# Mutating a minibinder against a response regulatory domain

The target was a response regulatory domain-containing protein from a Verrucomicrobiota bacterium.

Target sequence: MTFSGVARPNNRPLPNQIPSQGADMRILVVEDQQDTRQVLTGLLRRWGYDVFPADSLKSGMDRLETEPPIDVILSDIGLPDGSGYALVSEARRRGKRVLAIALSGYAYPSDVRVAKLAGFDHHLSKPCDCHYLHTILQDRARWTT

Starting binder sequence: MGRIERLFFALSLEEMSKLREAGQLRDFYREELKELGDVSPEAAEFFLNLREGSYKIEKKEAQ

Structure prediction before any mutation:
């Protein structure tokens, strides 16, 4: 199937991209699905942020110990070794001042309520609303520059 | 860079504009994701929504 004269992107050089001047904002992305994690990481880095990917609750917890500290947690709720709720609860217990954004496959009212109790500031259902995510991060970045 | 991340950024804004104007942007990526193999339906839908949404943002920033 041909698509409007656009060639398939086999092994060709990546095209030039318009540079984005993001704030010096550090984002922990916790997502166990490799493909989703790679896409999120790439997009957020393209937007100019420092992105630290993690594939589990344990690796996410390890990343909370890093210096300089994480500014934003973007975490899937369902992780192979626990929940993103535990990650944010632990960050709050340690006194970390982070913006916490939940990703989930379901957005039932009980899921949103539990996320707020765990300390998440925003809850995004999958598939992710890119504009909403961009706006949340831009608003946060203004206060760090 | 992984295969899916490379696909995500493979097209220029001009190429994406062509596909979007023809109503083919999602179909193009859906076919390419099938060719990669081993991409779950959930990851594919996540990819498609992020690519389309980010295209709109990138287009605005390019003026």
């Amino acid at each position: 199937m041909t698509f409007s004269g656009v060639a398939r992107p086999n092994n060709r050089p990546l095209p030039n991209q318009i540079p984005s001047q993001g704030a010096d904002m550090r984002i922990l992305v916790v997502e166990d699905q490799q493909d989703t994690r790679q896409v999120l990481t790439g997009l957020l880095r393209r937007w100019g942020y420092d992105v630290f990917p993690a594939d589990s609750l344990k690796s996410g917890m390890d990343r909370l110990e890093t210096e300089p500290p994480i500014d934003v947690i973007l975490s899937d709720i369902g992780l192979p070794d626990g929940s993103g709720y535990a990650l944010v609860s632990e960050a709050r217990r340690r006194g970390k001042r982070v913006l916490a954004i939940a990703l989930s496959g379901y957005a039932y009212p009980s899921d949103v309520r539990v996320a707020k109790l765990a300390g998440f500031d925003h809850h995004l259902s999958k598939p992710c609303d890119c504009h909403y995510l961009h706006t949340i991060l831009q608003d946060r970045a203004r206060w760090t520059t | 860079m992984g295969r899916i991340e490379r696909l995500f950024f493979a097209l220029s804004l001009e190429e994406m504009s062509k596909l979007r104007e023809a109503g083919q942007l999602r179909d193009f990526y859906r076919e390419e994701l099938k060719e990669l193999g081993d991409v779950s339906p959930e990851a594919a839908e996540f990819f498609l929504n992020l690519r389309e949404g980010s295209y709109k943002i990138e287009k605005k920033e390019a003026q």

All structures and outcomes were computational predictions, unconfirmed by experiment.

## Design 1: E61A

Binding was predicted for E61A, which hurt it severely. In helix 4 of the starting binder, E61 only grazed target H134, yet with alanine there the binder could not be placed reliably. So slight a contact did not explain the loss.

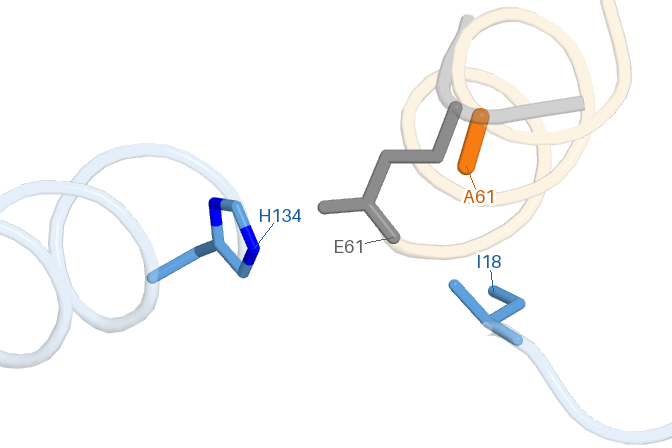
E61A beside target I18 and H134, with the old side chain gray, the new one orange and target residues blue. In every panel, a dashed line is a polar contact in that particular model; the description keeps to bonds found in a majority of the models.

## Design 2: I4N, N49Y

I4N with N49Y was strongly unfavorable for predicted binding. I4 in helix 1 had rested against target D35, Q38 and V39, and N49 in helix 4 against target P127. No dependable complex emerged. Polar asparagine may have been a poor partner for the valine, although the tyrosine could also have contributed.

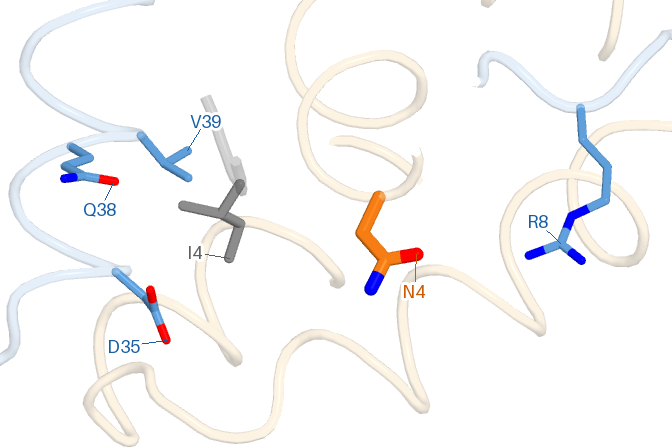
I4N, overlaid on the earlier pose, near target D35, Q38 and V39.

## Design 3: I4T, F9M, L11Q, E15M

For the variant with I4T, F9M, L11Q and E15M, predicted binding deteriorated sharply. Besides altering I4, it replaced F9, which lay against target G42 and R46, and L11 and E15, which met target V6. E15 also formed a salt bridge with target R12. Losing that charge along with hydrophobic surface may explain why the binder's placement became uncertain.

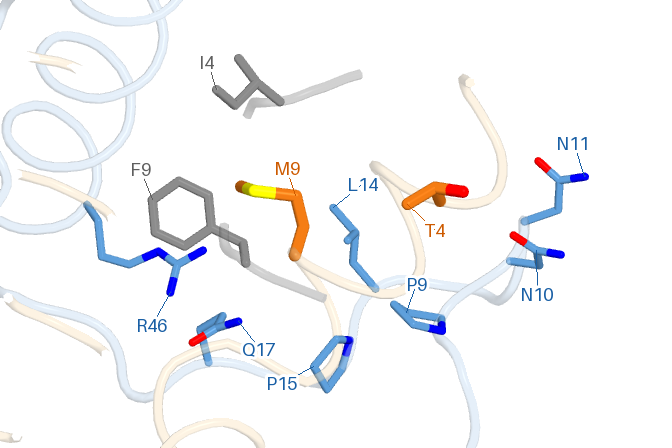
F9M and I4T, overlaid on the earlier pose, with target L14, P15 and R46.

## Design 4: R6A, A10L, K18L, L19V

With R6A, A10L, K18L and L19V, the binder was expected to bind far worse. All had faced the target's N-terminal loop: R6 brushed its R12 to L14 stretch, A10 met its P9, K18 its V6, and L19 its F3 and V6. Resizing these side chains may have spoiled the fit, but no trustworthy pose remained to show how.

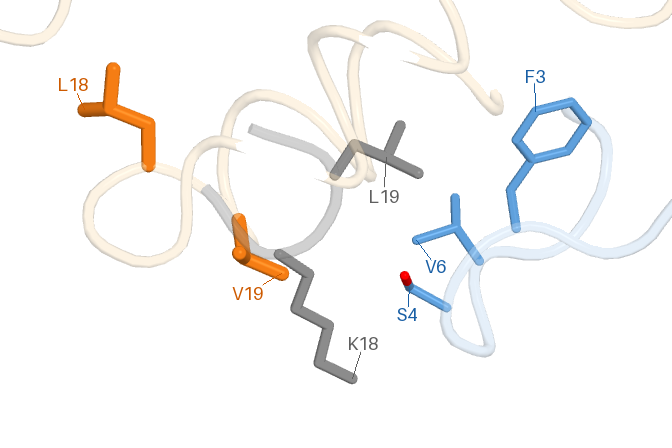
L19V and K18L, overlaid on the earlier pose, near target F3, S4 and V6.

## Design 5: G2A, E32V

With G2A and E32V introduced, computed affinity fell steeply. G2 had hardly reached target Q38, whereas E32 in helix 3 lay against target P9 and formed a salt bridge with target R8. Valine cannot pair with a charge, a possible reason why the binder found no definite position.

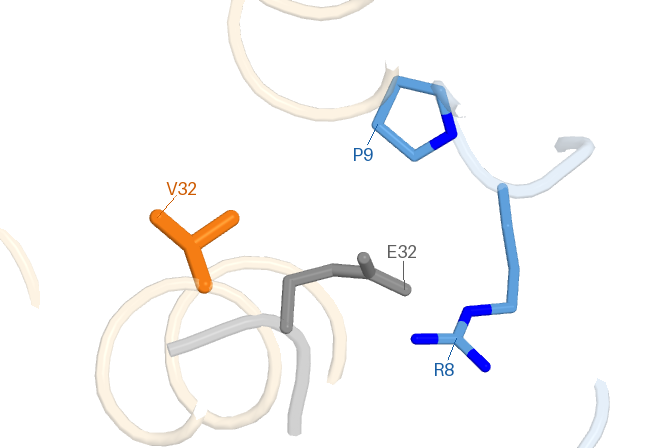
E32V, overlaid on the earlier pose, beside target R8 and P9.

## Design 6: R6E, F8Y

Given R6E and F8Y, the variant was expected to fall far short of the starting binder, still the best design so far. In helix 1, R6 had skimmed target R12 to L14, and F8 had covered target V39. A hydroxyl near that nonpolar side chain could have been costly, as could the charge reversal; the modelled complex was too uncertain to tell.

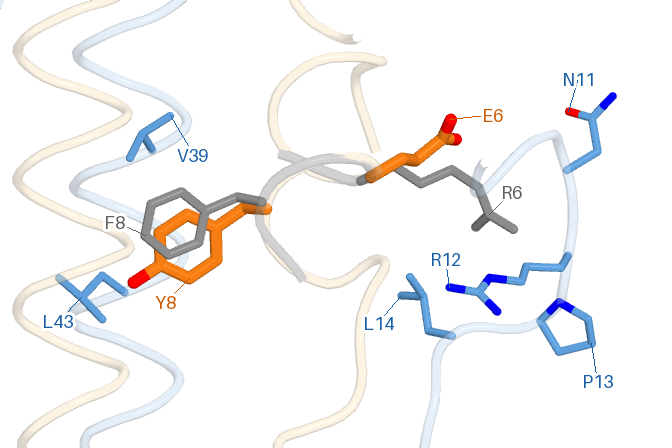
F8Y and R6E, overlaid on the earlier pose, with target R12, L14, V39 and L43.

## Design 7: E35R, F46Y

Binding was modelled for E35R with F46Y, which helped it greatly, and both were carried forward. In helix 4, Y46 kept phenylalanine's contacts with target T36, L40 and C128, while exchanging target K126 for V39 and P127. Binder E5 and S54 gained target R45 and W47, respectively, and binder N49 left target P127.

R35 replaced a salt bridge to target R8 with a nearby like charge, which is normally repulsive. The altered packing thus seemed the likelier source of the gain, but neither mutation was tried alone.

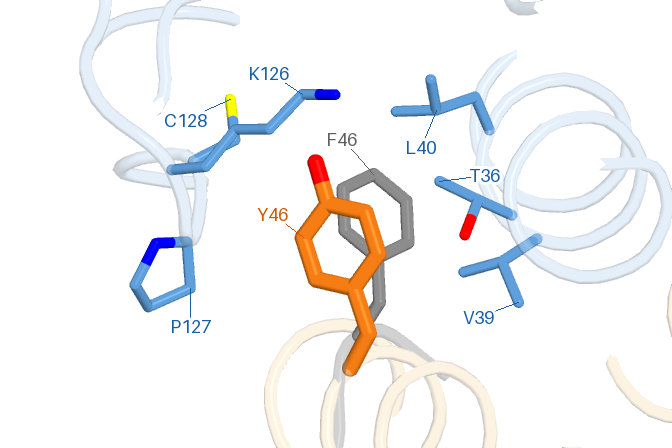
F46Y among target T36, V39, L40, K126, P127 and C128.

## Design 8: S40E

S40E was favorable for predicted binding and was retained. The serine, in a binder loop, had made a backbone hydrogen bond to target D35. Glutamate preserved it and also settled against target Q33 and D35. Its longer reach may have helped in this particular design, since its charge offered no attraction to aspartate.

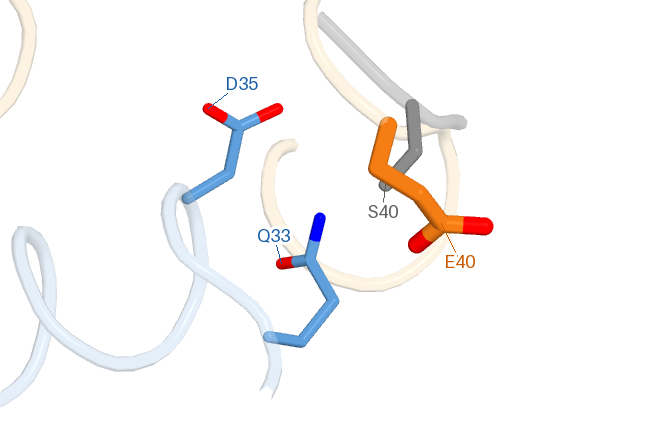
S40E beside target Q33 and D35.

## Design 9: D27Y, Y46M, R51I, E61A

For the variant with D27Y, Y46M, R51I and E61A, predicted binding improved, making it the best design so far. Y27 leaned on target F3, which aspartate had scarcely reached. I51 lay against target R46, where arginine had brought like charges together. Flexible M46 held target T36, V39 and L40, trading target P127 and C128 for K126, while binder L50 picked up C128.

A61 gave up a hydrogen bond to target H134, so a mutation damaging in the starting binder was tolerated here. Aromatic packing and relief of repulsion plausibly helped, though their shares were unresolved.

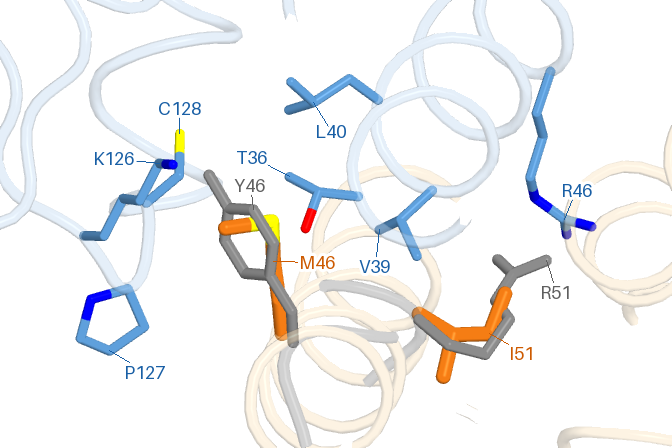
Y46M and R51I with target T36, V39, L40, R46 and K126.

## Design 10: E5L, M46S, F47L, G53W

With E5L, M46S, F47L and G53W, the binder was predicted to bind much worse. The mutations removed E5's salt bridge to target R45, shrank M46 and F47 over target V39, and put a bulky ring where glycine had just reached target C130. Any of these could have left the binder without a credible pose.

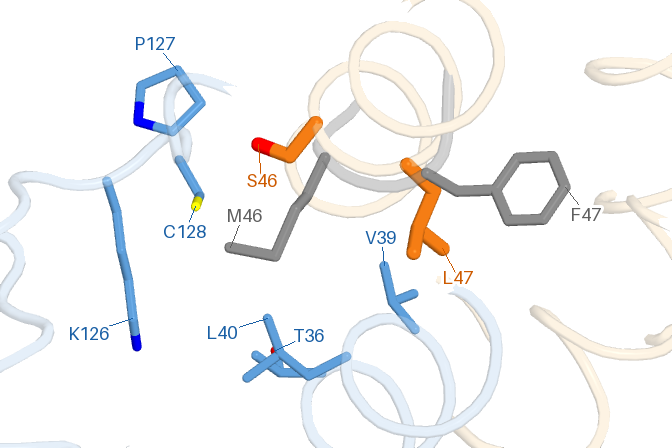
M46S and F47L, overlaid on the earlier pose, near target T36, V39 and L40.

## Design 11: R6K, F28Y

With R6K and F28Y introduced, predicted affinity held roughly steady, and neither was kept. R6 had touched target L14 and hydrogen-bonded to target N16, while F28 had met target F3 and P9. Neither replacement made a lasting contact, and the binder shifted, parting its E15 and L19 from the target's N-terminal loop. These losses did not explain the unchanged outcome.

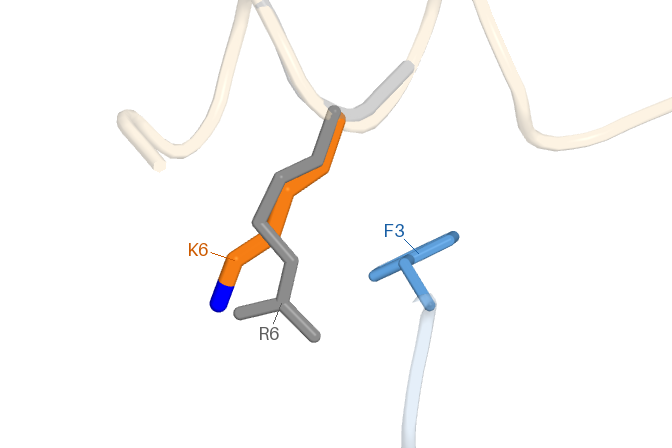
R6K with target F3, the old binder overlaid on the new pose.

## Design 12: I4W, L7F, D38N, E40P

Given I4W, L7F, D38N and E40P, the variant was expected to bind far more weakly than the best design so far. W4 kept isoleucine's neighbors but exchanged a backbone hydrogen bond to target Q38 for a hydrogen bond to target D35. F7 and N38 made no persistent contact. P40 lost target Q33 and the backbone hydrogen bond to target D35. Proline lacks an amide hydrogen, making it a plausible, though unproven, cause.

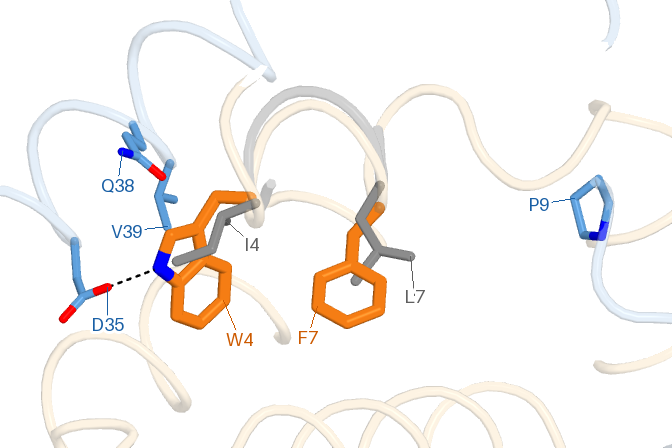
I4W and L7F with target P9, D35, Q38 and V39.

## Design 13: F9Y, F47L

Binding was computed for F9Y with F47L, which hurt it. F9 had nestled against target P15, R45 and R46; tyrosine instead met target L14 and hydrogen-bonded to the backbone of R46. L47 still touched target V39. Binder E5 and I51 lost their packing on target R45 and R46, respectively, and new hydrogen bonds apparently did not compensate.

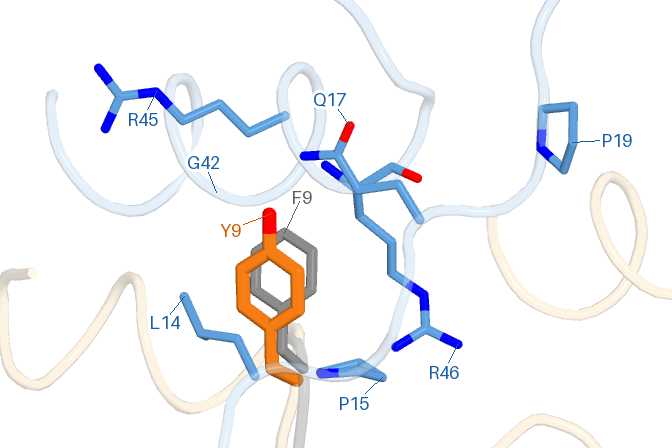
F9Y among target L14, P15, R45 and R46.

## Design 14: A43Y, F47M

A43Y with F47M was highly unfavorable for modelled binding. A43 had sat against target D35, whereas tyrosine reached target Q33. M47 kept target V39 and added D35. Despite gains along helix 1, binder E40 lost its packing and backbone hydrogen bond, suggesting that the new side chains displaced its loop.

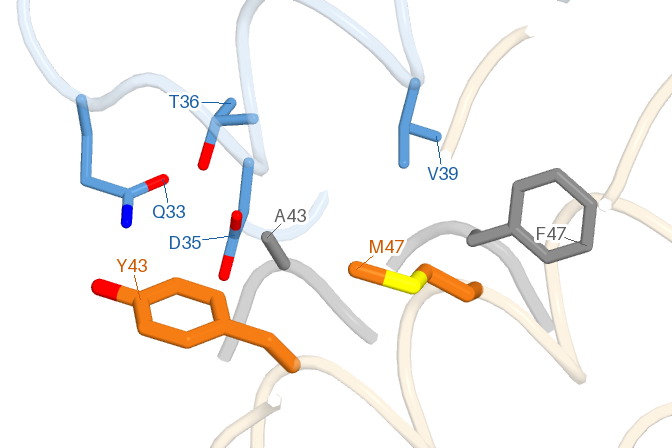
A43Y and F47M near target Q33, D35 and V39.

## Design 15: G2I, A10L, L19M, F47D

For the variant with G2I, A10L, L19M and F47D, predicted binding deteriorated greatly, leaving no convincing complex. G2 had grazed target Q38, A10 had met target P9 and R12, and L19 had covered target F3 and V6. Replacing F47 with a charge beside nonpolar target V39 was an evident risk, although its effect was not isolated.

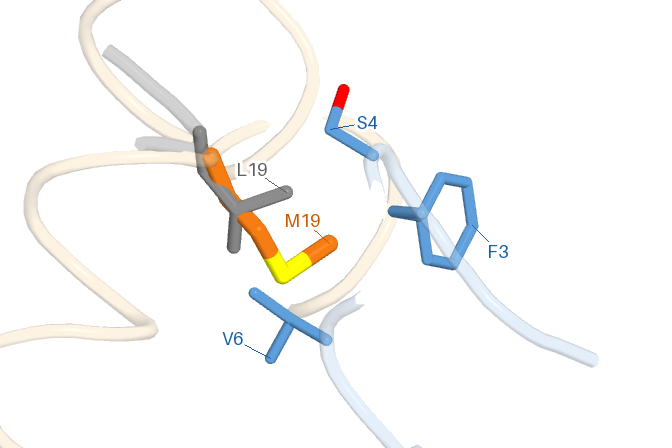
L19M, overlaid on the earlier pose, beside target F3, S4 and V6.

## Design 16: R3F, E5D, E32A, G53F

With R3F, E5D, E32A and G53F, the binder was expected to bind much less well. F3 of the binder lacked arginine's backbone hydrogen bond to target Q38. D5 kept the salt bridge to target R45 but left target T41 and G42, and A32 lost a faint contact with target R8. F53 reached target W47, C130, H131 and H134. Its bulk may have driven the accompanying shift, in which binder E15 and L19 left target V6.

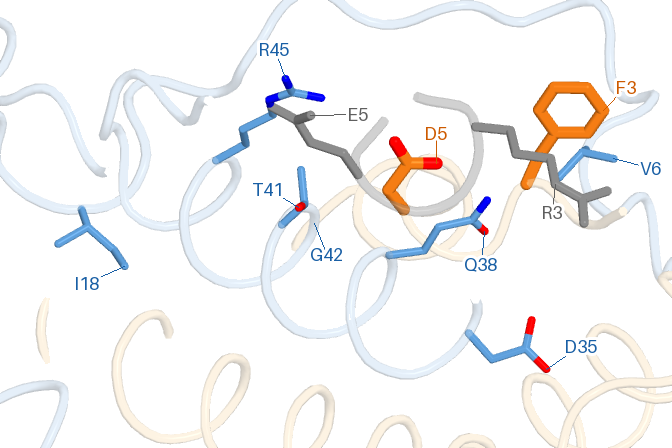
E5D and R3F with target Q38, T41, G42 and R45.

## Design 17: G53I, E58Y

With G53I and E58Y introduced, modelled affinity fell sharply. I53 pressed against target C130 and H131, where glycine had made little contact. Y58 stayed against target R46 but lost glutamate's salt bridge, and binder I51 left that arginine. Crowding, the missing charge or both may have been responsible.

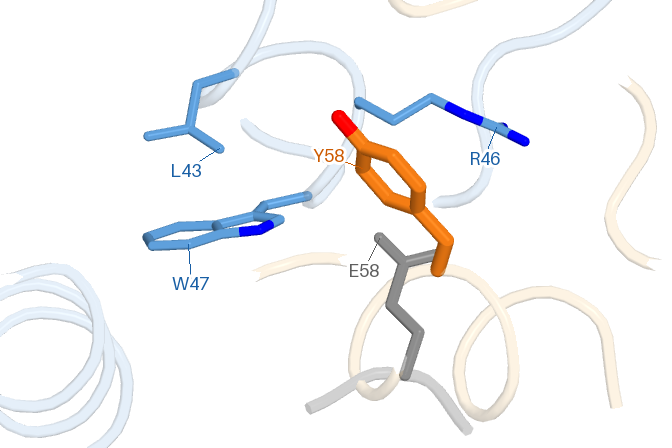
E58Y near target L43, R46 and W47.

## Design 18: E40S

Given E40S, the variant was expected to bind about as well as the best design so far, which stayed in place. Serine gave up packing on target Q33 and D35 but retained the backbone hydrogen bond to D35. Glutamate's earlier advantage therefore seemed to depend on the surrounding design.

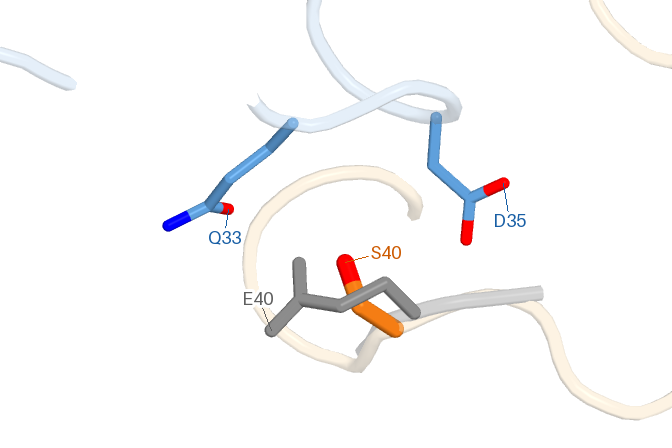
E40S beside target Q33 and D35.

## The final design and the target's preferences

Design 9 was best overall, with far better predicted binding than the start. It carried D27Y, E35R, S40E, F46M, R51I and E61A.

Final sequence: MGRIERLFFALSLEEMSKLREAGQLRYFYREELKRLGDVEPEAAEMFLNLIEGSYKIEKKAAQ

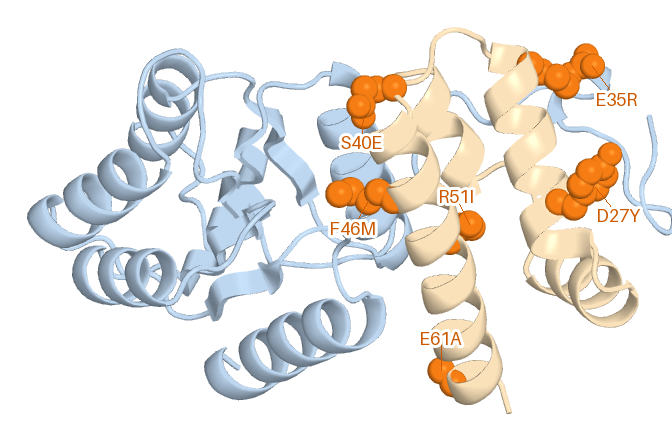
The final complex, with the target pale blue, the binder pale orange and side chains differing from the start as orange spheres.

The predictions favored hydrophobic cover for the target helix spanning D35 to L43, supplied by binder I4, F8, F47, L50 and methionine or tyrosine at position 46. Target R45 and R46 were best met by acidic binder E5 and E58, supported by nonpolar F9 and I51. Binder L19 and Y27 covered target F3, although some contacts with that loop appeared dispensable. At binder position 40, either glutamate or serine preserved the backbone hydrogen bond to target D35.

The predictions argued against proline at binder position 40, bulk at A43 or G53, small polar or charged residues in the hydrophobic cover, and loss of the acids facing the target's arginines. These cautions rested on combined mutations, so each remained an inference.